Antibody Mutations at the Surface of a Helix-Turn-Helix Protein

An arginine near the start of a helix marked the site on this target, a bacterial helix-turn-helix protein. A short loop joined it to a preceding helix bearing both charged and nonpolar side chains. The binder was an antibody Fv with a heavy chain (HC) and a light chain (LC).

Target sequence: MDKKEKIKQDFGSHLQKLRVSKDLSIRKLASRSNLEYSQVQRIEQGKVNITLSTIHALAEGLEISTAELFTY

Starting design: VH: EVQLVESGGGLVKPGGSLRLSCAASGFTFRLEAMSWVRQTPEKRLEWVATIYAIGFKTYFPDSVQGRFTISRDNAKNSLYLQMNSLRAEDTAVYYCAREIVLGTRFGPDSWGQGTTVTVSS VL: DIVMTQTPLSLSVTPGQPASISCKSSQSLLDDDDVNSLNWYLQKPGQSPQLLIYLASNRASGVPDRFSGSGSGTDFTLKISRVEAEDVGVYYCLQSSFRLLTFGGGTKVEIK

Folding the sequences together gives this model.
Amino acid sequence: MDKKEKIKQDFGSHLQKLRVSKDLSIRKLASRSNLEYSQVQRIEQGKVNITLSTIHALAEGLEISTAELFTY
Amino acid sequence: EVQLVESGGGLVKPGGSLRLSCAASGFTFRLEAMSWVRQTPEKRLEWVATIYAIGFKTYFPDSVQGRFTISRDNAKNSLYLQMNSLRAEDTAVYYCAREIVLGTRFGPDSWGQGTTVTVSS
Amino acid sequence: DIVMTQTPLSLSVTPGQPASISCKSSQSLLDDDDVNSLNWYLQKPGQSPQLLIYLASNRASGVPDRFSGSGSGTDFTLKISRVEAEDVGVYYCLQSSFRLLTFGGGTKVEIK
Repeated sequence: MDKKEKIKQDFGSHLQKLRVSKDLSIRKLASRSNLEYSQVQRIEQGKVNITLSTIHALAEGLEISTAELFTY
Repeated sequence: EVQLVESGGGLVKPGGSLRLSCAASGFTFRLEAMSWVRQTPEKRLEWVATIYAIGFKTYFPDSVQGRFTISRDNAKNSLYLQMNSLRAEDTAVYYCAREIVLGTRFGPDSWGQGTTVTVSS
Repeated sequence: DIVMTQTPLSLSVTPGQPASISCKSSQSLLDDDDVNSLNWYLQKPGQSPQLLIYLASNRASGVPDRFSGSGSGTDFTLKISRVEAEDVGVYYCLQSSFRLLTFGGGTKVEIK
């Protein structure tokens, strides 16, 4: 697995753990982040190189800092 | 290869205490939710405790709430179960388990060999 | 609390014949994402449990395709298309659709 794929996979895995740890469904996180269900799902699967604005949207939906999104 | 090795089981009288340990290797322990599951002499599996990696939130069934405490030491890759006020019905083989995201929830995917706790007069 | 009921309590199966195990929950396991977090485990004699099936129907890595899971809501089934000697043991279902985990009572499978 190349470096770019590992970066996306590791973030997706961490996002899953954060979301589940907060008792949020994918549907609920997507709604709170103003993102589509499929966007969140594909991010968690490690299929997306996300934008800065998407990072902030996810942090807002999870009610955490952006730094906490990358603490893994 | 994921390895989970439980220890600390033994014979104890009702009302007594034991502390179980689980040594983990083969994965990044600090990133994974962990649990204890016990198997009674009747071969029933009963969930005992969960501790999350994030926020160290803990959850217990009513049967052990207030008597058992789960903790982790990420620097030592170790999981612990403190069992107080033990009762005969706590007699079981205690398994350490790693929980992973299985779809949209946590669930155990890897189990240790277990350590036996016997609570008897 | 959710109650998980497995039937039968035991099966005695001729090698090469199919087996079917039922797991019923007292509440729907279908969650907000339309997913049933229902897992199946096999505990072989002298071993700890091992994951077979997750999310009702997905086989865990390395699990032979003779194992299949199905069902939704409250009714779930594990099928073994052709039972082999290595399949002997106790099968457990587990609901993990909630933070609290609940196992079924187990089904012992043996060869006759």

All structures and binding outcomes described here were predicted by computation, and none was measured in an assay. Numbering is sequential along each chain, with no antibody numbering scheme. Binder residues carry HC or LC, and all others belong to the target.

In the starting model, the heavy chain's complementarity-determining regions (CDRs) covered the target helix from Gln16 to Ser21, with HC Glu32 forming a salt bridge to Lys17. LC Arg99 paired with Asp23 in the target loop, and a run of aspartates in CDR-L1 faced Ser25, Ile26 and Arg27. Each step was made from the running best and compared with it, and only favorable steps were carried forward.

Step 1. HC p.Leu31Ser + LC p.Asp33Tyr + LC p.Asp34Ala was computed to be strongly unfavorable. In CDR-H1, HC Leu31 had rested against Tyr72 and hydrogen-bonded to Lys17 through its backbone. In CDR-L1, LC Asp33 had hydrogen-bonded to the backbone of Ile26 and Arg27, while LC Asp34 formed a salt bridge with Arg27. The variant could not be placed reliably on the target. Removing negative charge beside an arginine was a plausible cause, but the mutations could not be judged separately.

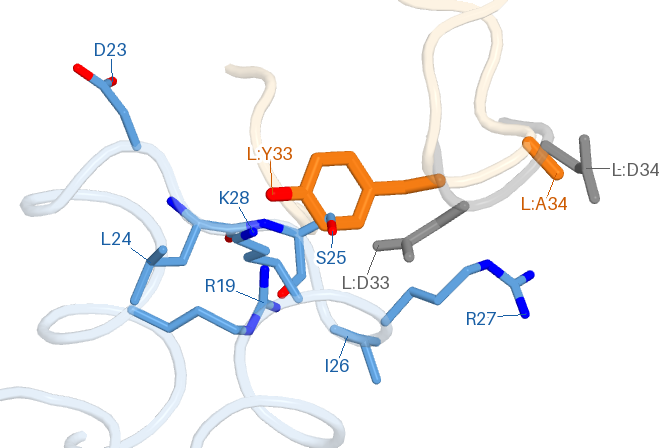
LC p.Asp33Tyr + LC p.Asp34Ala is overlaid on the earlier pose, with old side chains in gray, new ones in orange and target residues, including Ser25, Ile26 and Arg27, in blue. Only one of the repeated predictions is pictured each time, with dashes for its possible hydrogen bonds; some don't hold up in repeat predictions, and the text doesn't count them.

Step 2. For HC p.Gly103Ala + HC p.Thr104Val + LC p.Asp33Glu, the computed effect was highly unfavorable. The CDR-H3 residues had only grazed the target around Arg19, whereas LC Asp33 had fitted against Ser25, Ile26 and Tyr37. No dependable binding arrangement emerged. Glutamate kept the charge but may have carried it too far for the backbone hydrogen bonds, although the heavy-chain mutations could also have disturbed their loop.

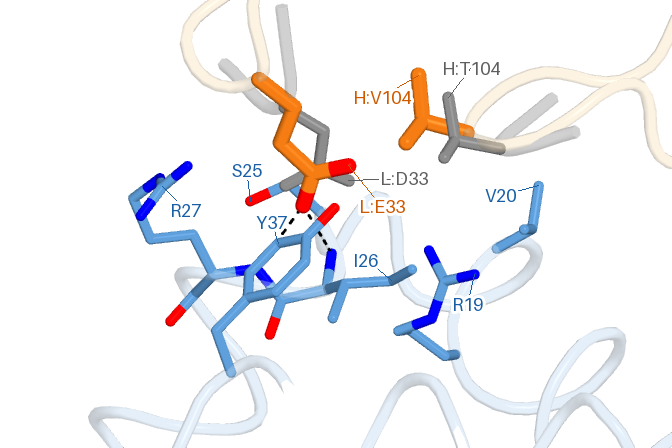
LC p.Asp33Glu + HC p.Thr104Val is shown with target Arg19, Val20, Ile26 and Arg27.

Step 3. HC p.Val101Trp, in CDR-H3, was computed to be very unfavorable. The valine had nestled among Gln16, Lys17 and Val20 on one face of the target helix. With tryptophan, the position of the antibody became uncertain, suggesting that the large indole ring did not fit this space.

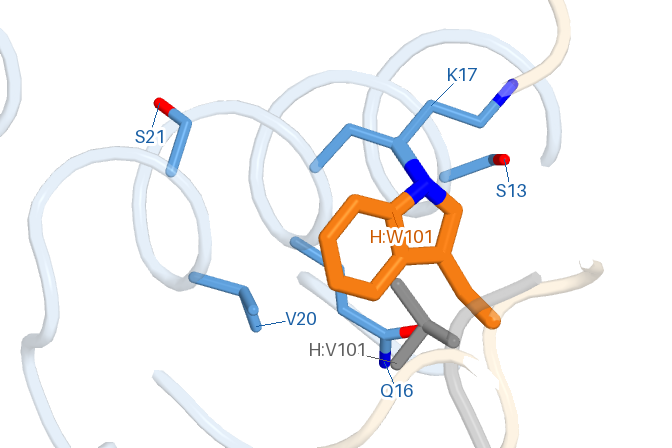
HC p.Val101Trp appears beside target Gln16, Lys17 and Val20.

Step 4. The computed outcome of HC p.Val101His was unfavorable. Histidine still lay against Gln16 and Lys17, and both it and the backbone of HC Gly103 gained hydrogen bonds to Gln16. However, the valine's contact with Val20 was lost. Surface hydrogen bonds compete with water, and these apparently did not repay the loss of nonpolar packing.

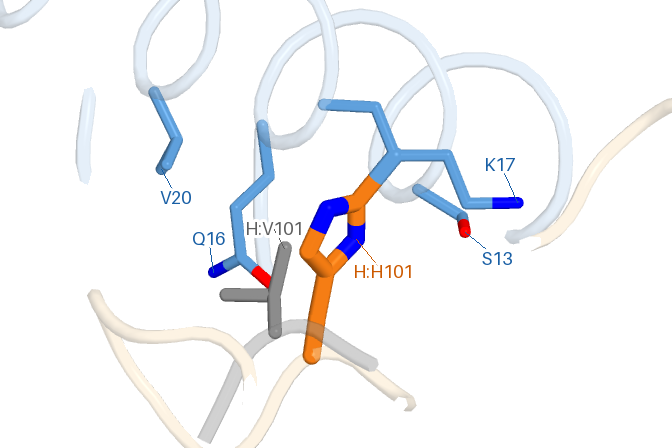
HC p.Val101His is drawn with target Ser13, Gln16, Lys17 and Val20.

Step 5. LC p.Asp33Trp was computed to be markedly unfavorable. No reliable complex was obtained, and here a single mutation was responsible. Backbone NH groups in the first turn of a helix lack partners within it, and the aspartate had apparently capped those of Ile26 and Arg27. Tryptophan added bulk and could not accept such hydrogen bonds in the same way.

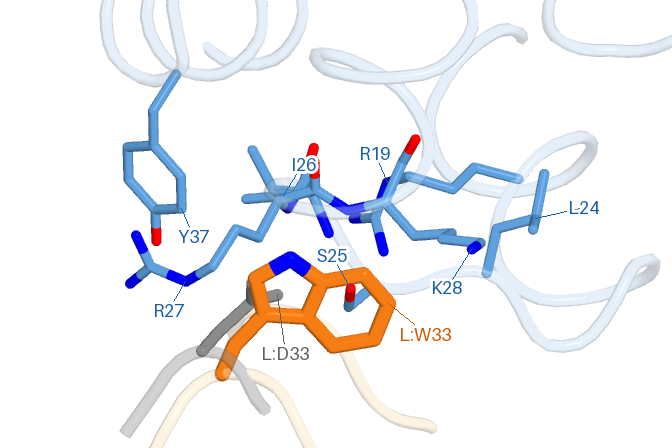
LC p.Asp33Trp is laid onto the earlier pose near target Ser25, Ile26, Arg27 and Tyr37.

Step 6. Together, HC p.Leu31Phe + HC p.Tyr52Ala + HC p.Val101Ala were computed to be strongly unfavorable. HC Phe31 preserved the leucine's contacts. In CDR-H2, HC Ala52 no longer reached Ser21, and HC Ala101 touched only Gln16. LC Asp32 also lost its packing against Ser25, while the HC Gly103 backbone gained a hydrogen bond to Gln16. The shortened side chains probably left the helix poorly covered, though their separate costs were unknown.

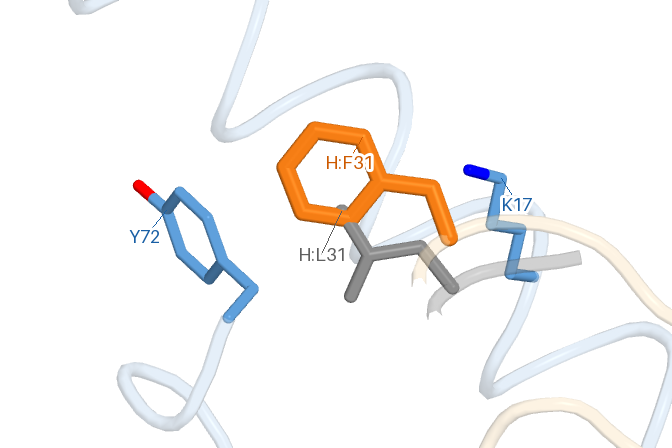
HC p.Leu31Phe is shown next to target Lys17 and Tyr72.

Step 7. With LC p.Asp33Phe, the computed result was very unfavorable. The model gave no trustworthy placement of the antibody. Phenylalanine offered a ring that might have met Ile26 or Tyr37, but nothing to replace the aspartate's hydrogen bonds, which fitted the capping interpretation.

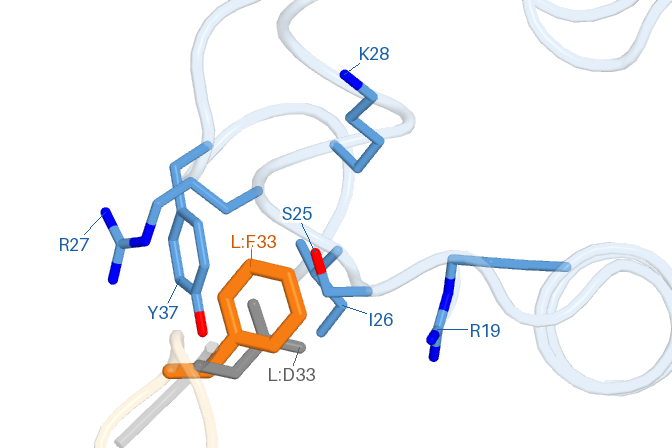
LC p.Asp33Phe is superimposed on the earlier pose beside target Ile26, Arg27 and Tyr37.

Step 8. HC p.Gly107Ser was computed to be favorable and entered the running best. Neither residue at this CDR-H3 position made a persistent contact with the target, so contacts did not explain the gain. Serine permits fewer backbone conformations than glycine and may have steadied the loop.

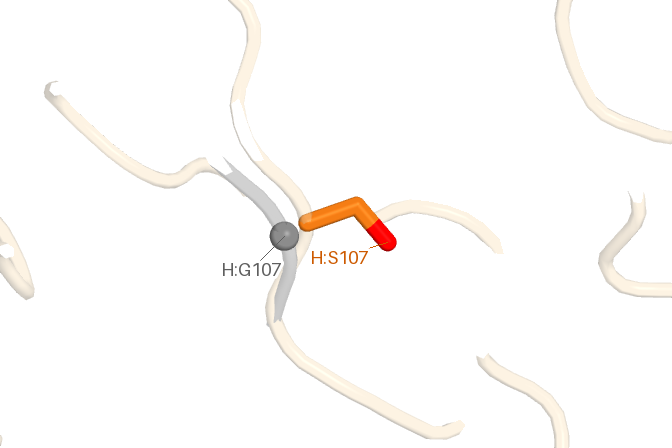
HC p.Gly107Ser is shown with no target residue near enough to draw.

Step 9. The combination HC p.Phe106Asp + LC p.Asp33Lys + LC p.Arg99Tyr was computed to be highly unfavorable. HC Phe106 in CDR-H3 had covered Lys17 and Val20, and LC Arg99 in CDR-L3 had paired with Asp23. The variant had no well-defined binding position. It replaced a nonpolar contact with a charge, removed a salt-bridge partner and brought a lysine toward Arg27, any of which could have hurt.

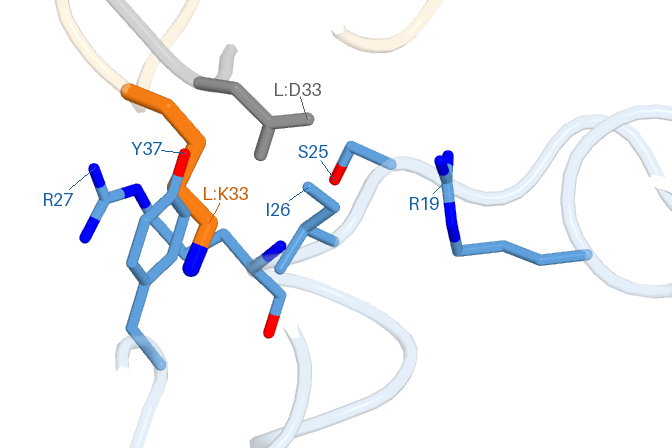
LC p.Asp33Lys is overlaid on the earlier pose near target Arg19, Ile26 and Arg27.

Step 10. HC p.Ala33Ser + HC p.Gly55Asn + HC p.Leu102Phe gave a favorable computed result, and all three were carried forward. In CDR-H2, HC Asn55 brushed Ser21, where glycine had made no lasting contact. The positions in CDR-H1 and CDR-H3 had no consistent target contact before or after. So small a change in contacts did not explain the gain, and no single mutation could be credited.

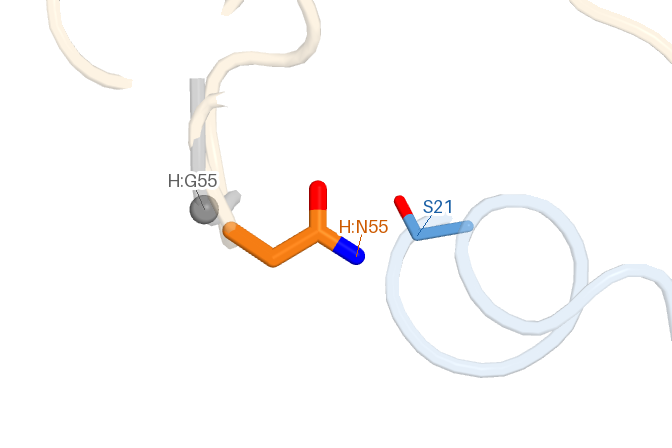
HC p.Gly55Asn appears beside target Ser21.

Step 11. HC p.Arg30Tyr + HC p.Tyr52Glu + LC p.Asp32Leu was computed to be strongly unfavorable. In CDR-H1, HC Tyr30 settled against Tyr72 and HC Leu31 reached Asp10, while HC Glu52 added a hydrogen bond to Ser21. LC Leu32, however, only skimmed Ser25 and Arg27, to which the aspartate had been hydrogen-bonded. Also lost were the LC Asp34 salt bridge, the packing of LC Asp33 against Ile26 and the HC Leu31 backbone bond to Lys17. A loosened CDR-L1 may have outweighed the new contacts.

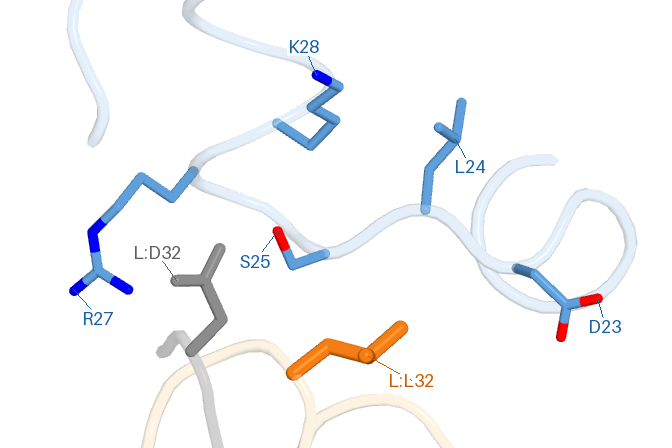
LC p.Asp32Leu is drawn with target Ser25, Arg27 and Lys28.

Step 12. The computed effect of HC p.Tyr59Phe + HC p.Arg105Gly + HC p.Phe106Leu was markedly unfavorable. In the running best, HC Tyr59 of CDR-H2 lightly touched Asp23, HC Arg105 of CDR-H3 formed a salt bridge with it, and HC Phe106 lay over Lys17 and Val20. None of the replacements held a steady contact, and HC Val101 lost Lys17. Charge pairing and packing disappeared together, so either could have mattered.

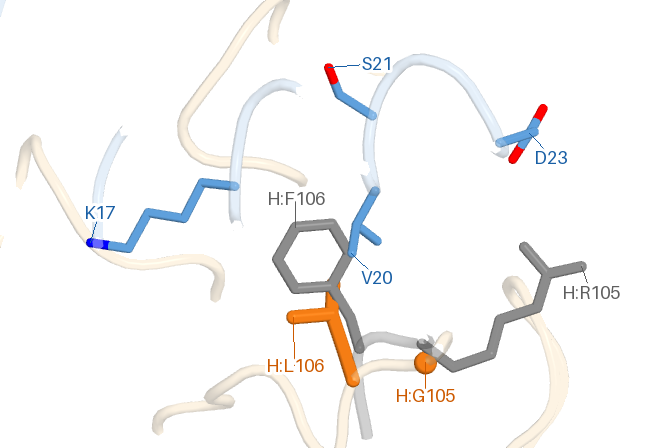
HC p.Phe106Leu + HC p.Arg105Gly is shown with target Lys17, Val20, Ser21 and Asp23.

Step 13. HC p.Val101Leu + HC p.Phe106Met + LC p.Asp33Thr was computed to be very unfavorable. The complex could not be modelled with confidence. The heavy-chain replacements remained nonpolar but altered the shapes that had met Val20, while threonine lacked the aspartate's charge at the Ile26 and Arg27 backbone. These possible causes could not be separated.

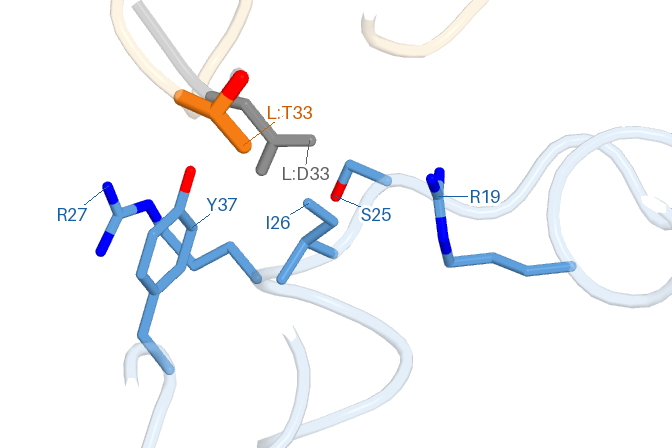
LC p.Asp33Thr is laid onto the earlier pose beside target Ser25, Ile26, Arg27 and Tyr37.

Step 14. HC p.Thr104Asn, computed to be favorable, joined the running best. Threonine at this CDR-H3 position had made only glancing contact with Arg19, Val20 and Ser25. Asparagine hydrogen-bonded to Arg19 and rested against Ser25, probably because its amide reached farther than the threonine hydroxyl. The gain came even though LC Asp32 lost its packing against Ser25 and Arg27.

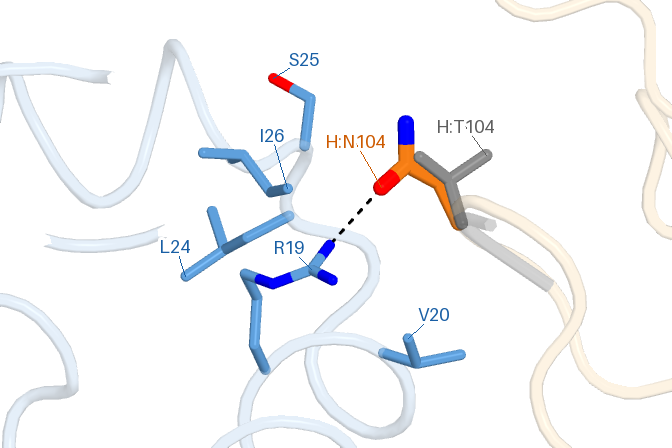
HC p.Thr104Asn appears with target Arg19, Val20 and Ser25.

Step 15. HC p.Ile54Leu was computed to be about neutral and was not retained. This CDR-H2 position kept its packing against Lys17 and Leu18 and added His14, while HC Asn55 gained a hydrogen bond to the Ser21 backbone. The extra contacts brought no clear benefit, suggesting that either aliphatic side chain served this patch.

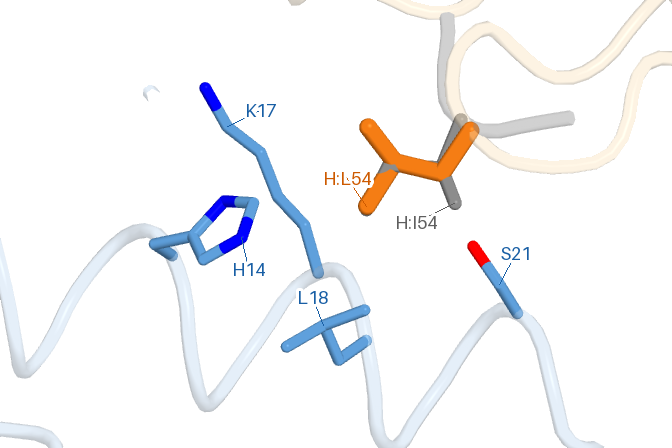
HC p.Ile54Leu is drawn against target His14, Lys17, Leu18 and Ser21.

Step 16. LC p.Asp32Glu made little computed difference, so the aspartate stayed. Glutamate preserved the hydrogen bond to Ser25 and the bond from its own backbone to Arg27, and added packing against Ser25 and Lys28. The position appeared to have room for either acid.

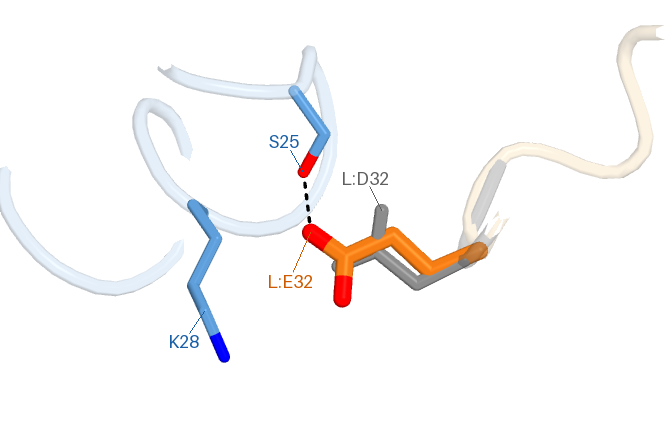
LC p.Asp32Glu is shown beside target Ser25 and Lys28.

Step 17. For LC p.Asp33Asn, the computed outcome was unfavorable. In the running best, the aspartate formed a salt bridge with Arg27 besides bonding to the target backbone. Asparagine kept the bond to Ile26 and the packing against Ile26 and Tyr37, but lost its contacts with Ser25 and Arg27. New hydrogen bonds from its backbone to Tyr37, and from HC Asn55 to the Ser21 backbone, did not compensate. Because the two side chains were similar in size, the result pointed to the carboxylate itself.

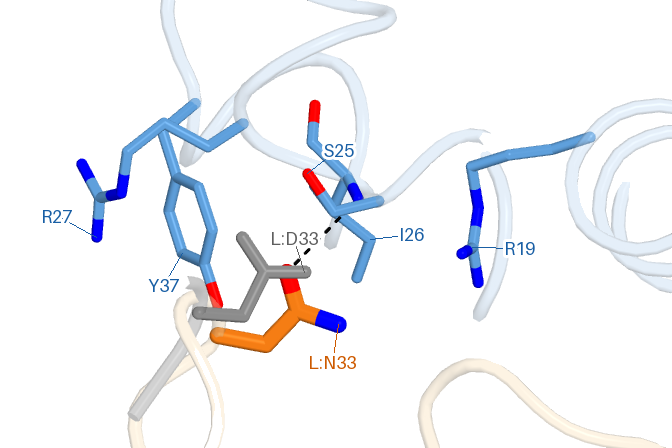
LC p.Asp33Asn appears among target Ser25, Ile26, Arg27 and Tyr37.

Step 18. HC p.Val101Ile was computed to be essentially neutral, leaving the running best unchanged. The valine by then touched Gln16 and Val20. Isoleucine reached Lys17 as well, but HC Phe106 lost its contact with that lysine, so the added carbon seemed merely to redistribute the packing.

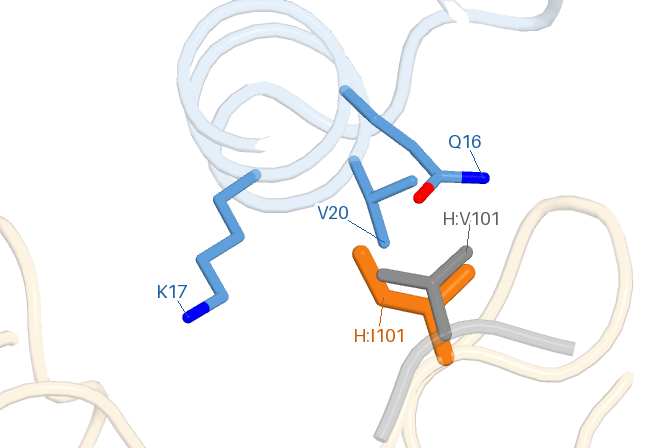
HC p.Val101Ile is drawn with target Gln16, Lys17 and Val20.

The overall best was the design from step 14, carrying HC p.Ala33Ser + HC p.Gly55Asn + HC p.Leu102Phe + HC p.Thr104Asn + HC p.Gly107Ser with an unchanged light chain. It was computed to be far more favorable than the start, and its interface was predicted with confidence.

Final design: VH: EVQLVESGGGLVKPGGSLRLSCAASGFTFRLESMSWVRQTPEKRLEWVATIYAINFKTYFPDSVQGRFTISRDNAKNSLYLQMNSLRAEDTAVYYCAREIVFGNRFSPDSWGQGTTVTVSS VL: DIVMTQTPLSLSVTPGQPASISCKSSQSLLDDDDVNSLNWYLQKPGQSPQLLIYLASNRASGVPDRFSGSGSGTDFTLKISRVEAEDVGVYYCLQSSFRLLTFGGGTKVEIK

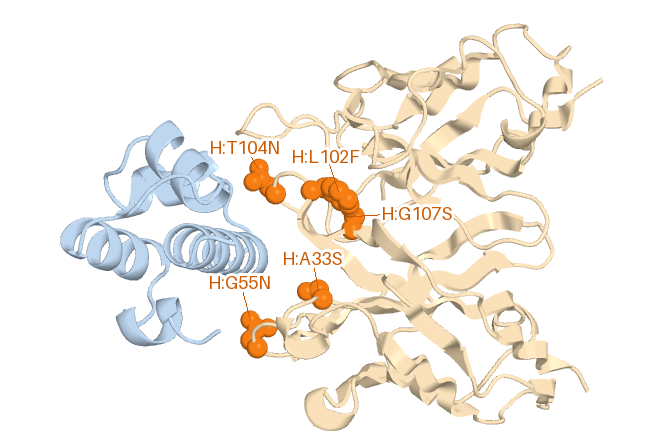
The whole final complex is shown with the target in pale blue, the binder in pale orange and the side chains that differ from the start as orange spheres.

Against this target, the predictions most clearly favored aspartate at LC position 33, where a short acid met the Ile26 and Arg27 backbone and the arginine's charge. LC position 32 accepted aspartate or glutamate beside Ser25. Along the preceding helix, they favored compact nonpolar residues: valine or isoleucine at HC 101, and isoleucine or leucine at HC 54. Asparagine was preferred to threonine at HC 104, facing Arg19.

The best model also set HC Phe106 over Val20, HC Tyr52 against Ser21, HC Glu32 and the HC Leu31 backbone at Lys17, and HC Arg105 and LC Arg99 at Asp23, although none of these was tested alone. The predictions argued against aromatic residues or a neutral amide at LC 33, and against tryptophan or histidine at HC 101. Less directly, they discouraged trimming the side chains that covered the helix or removing the charged partners of Asp23 and Arg27.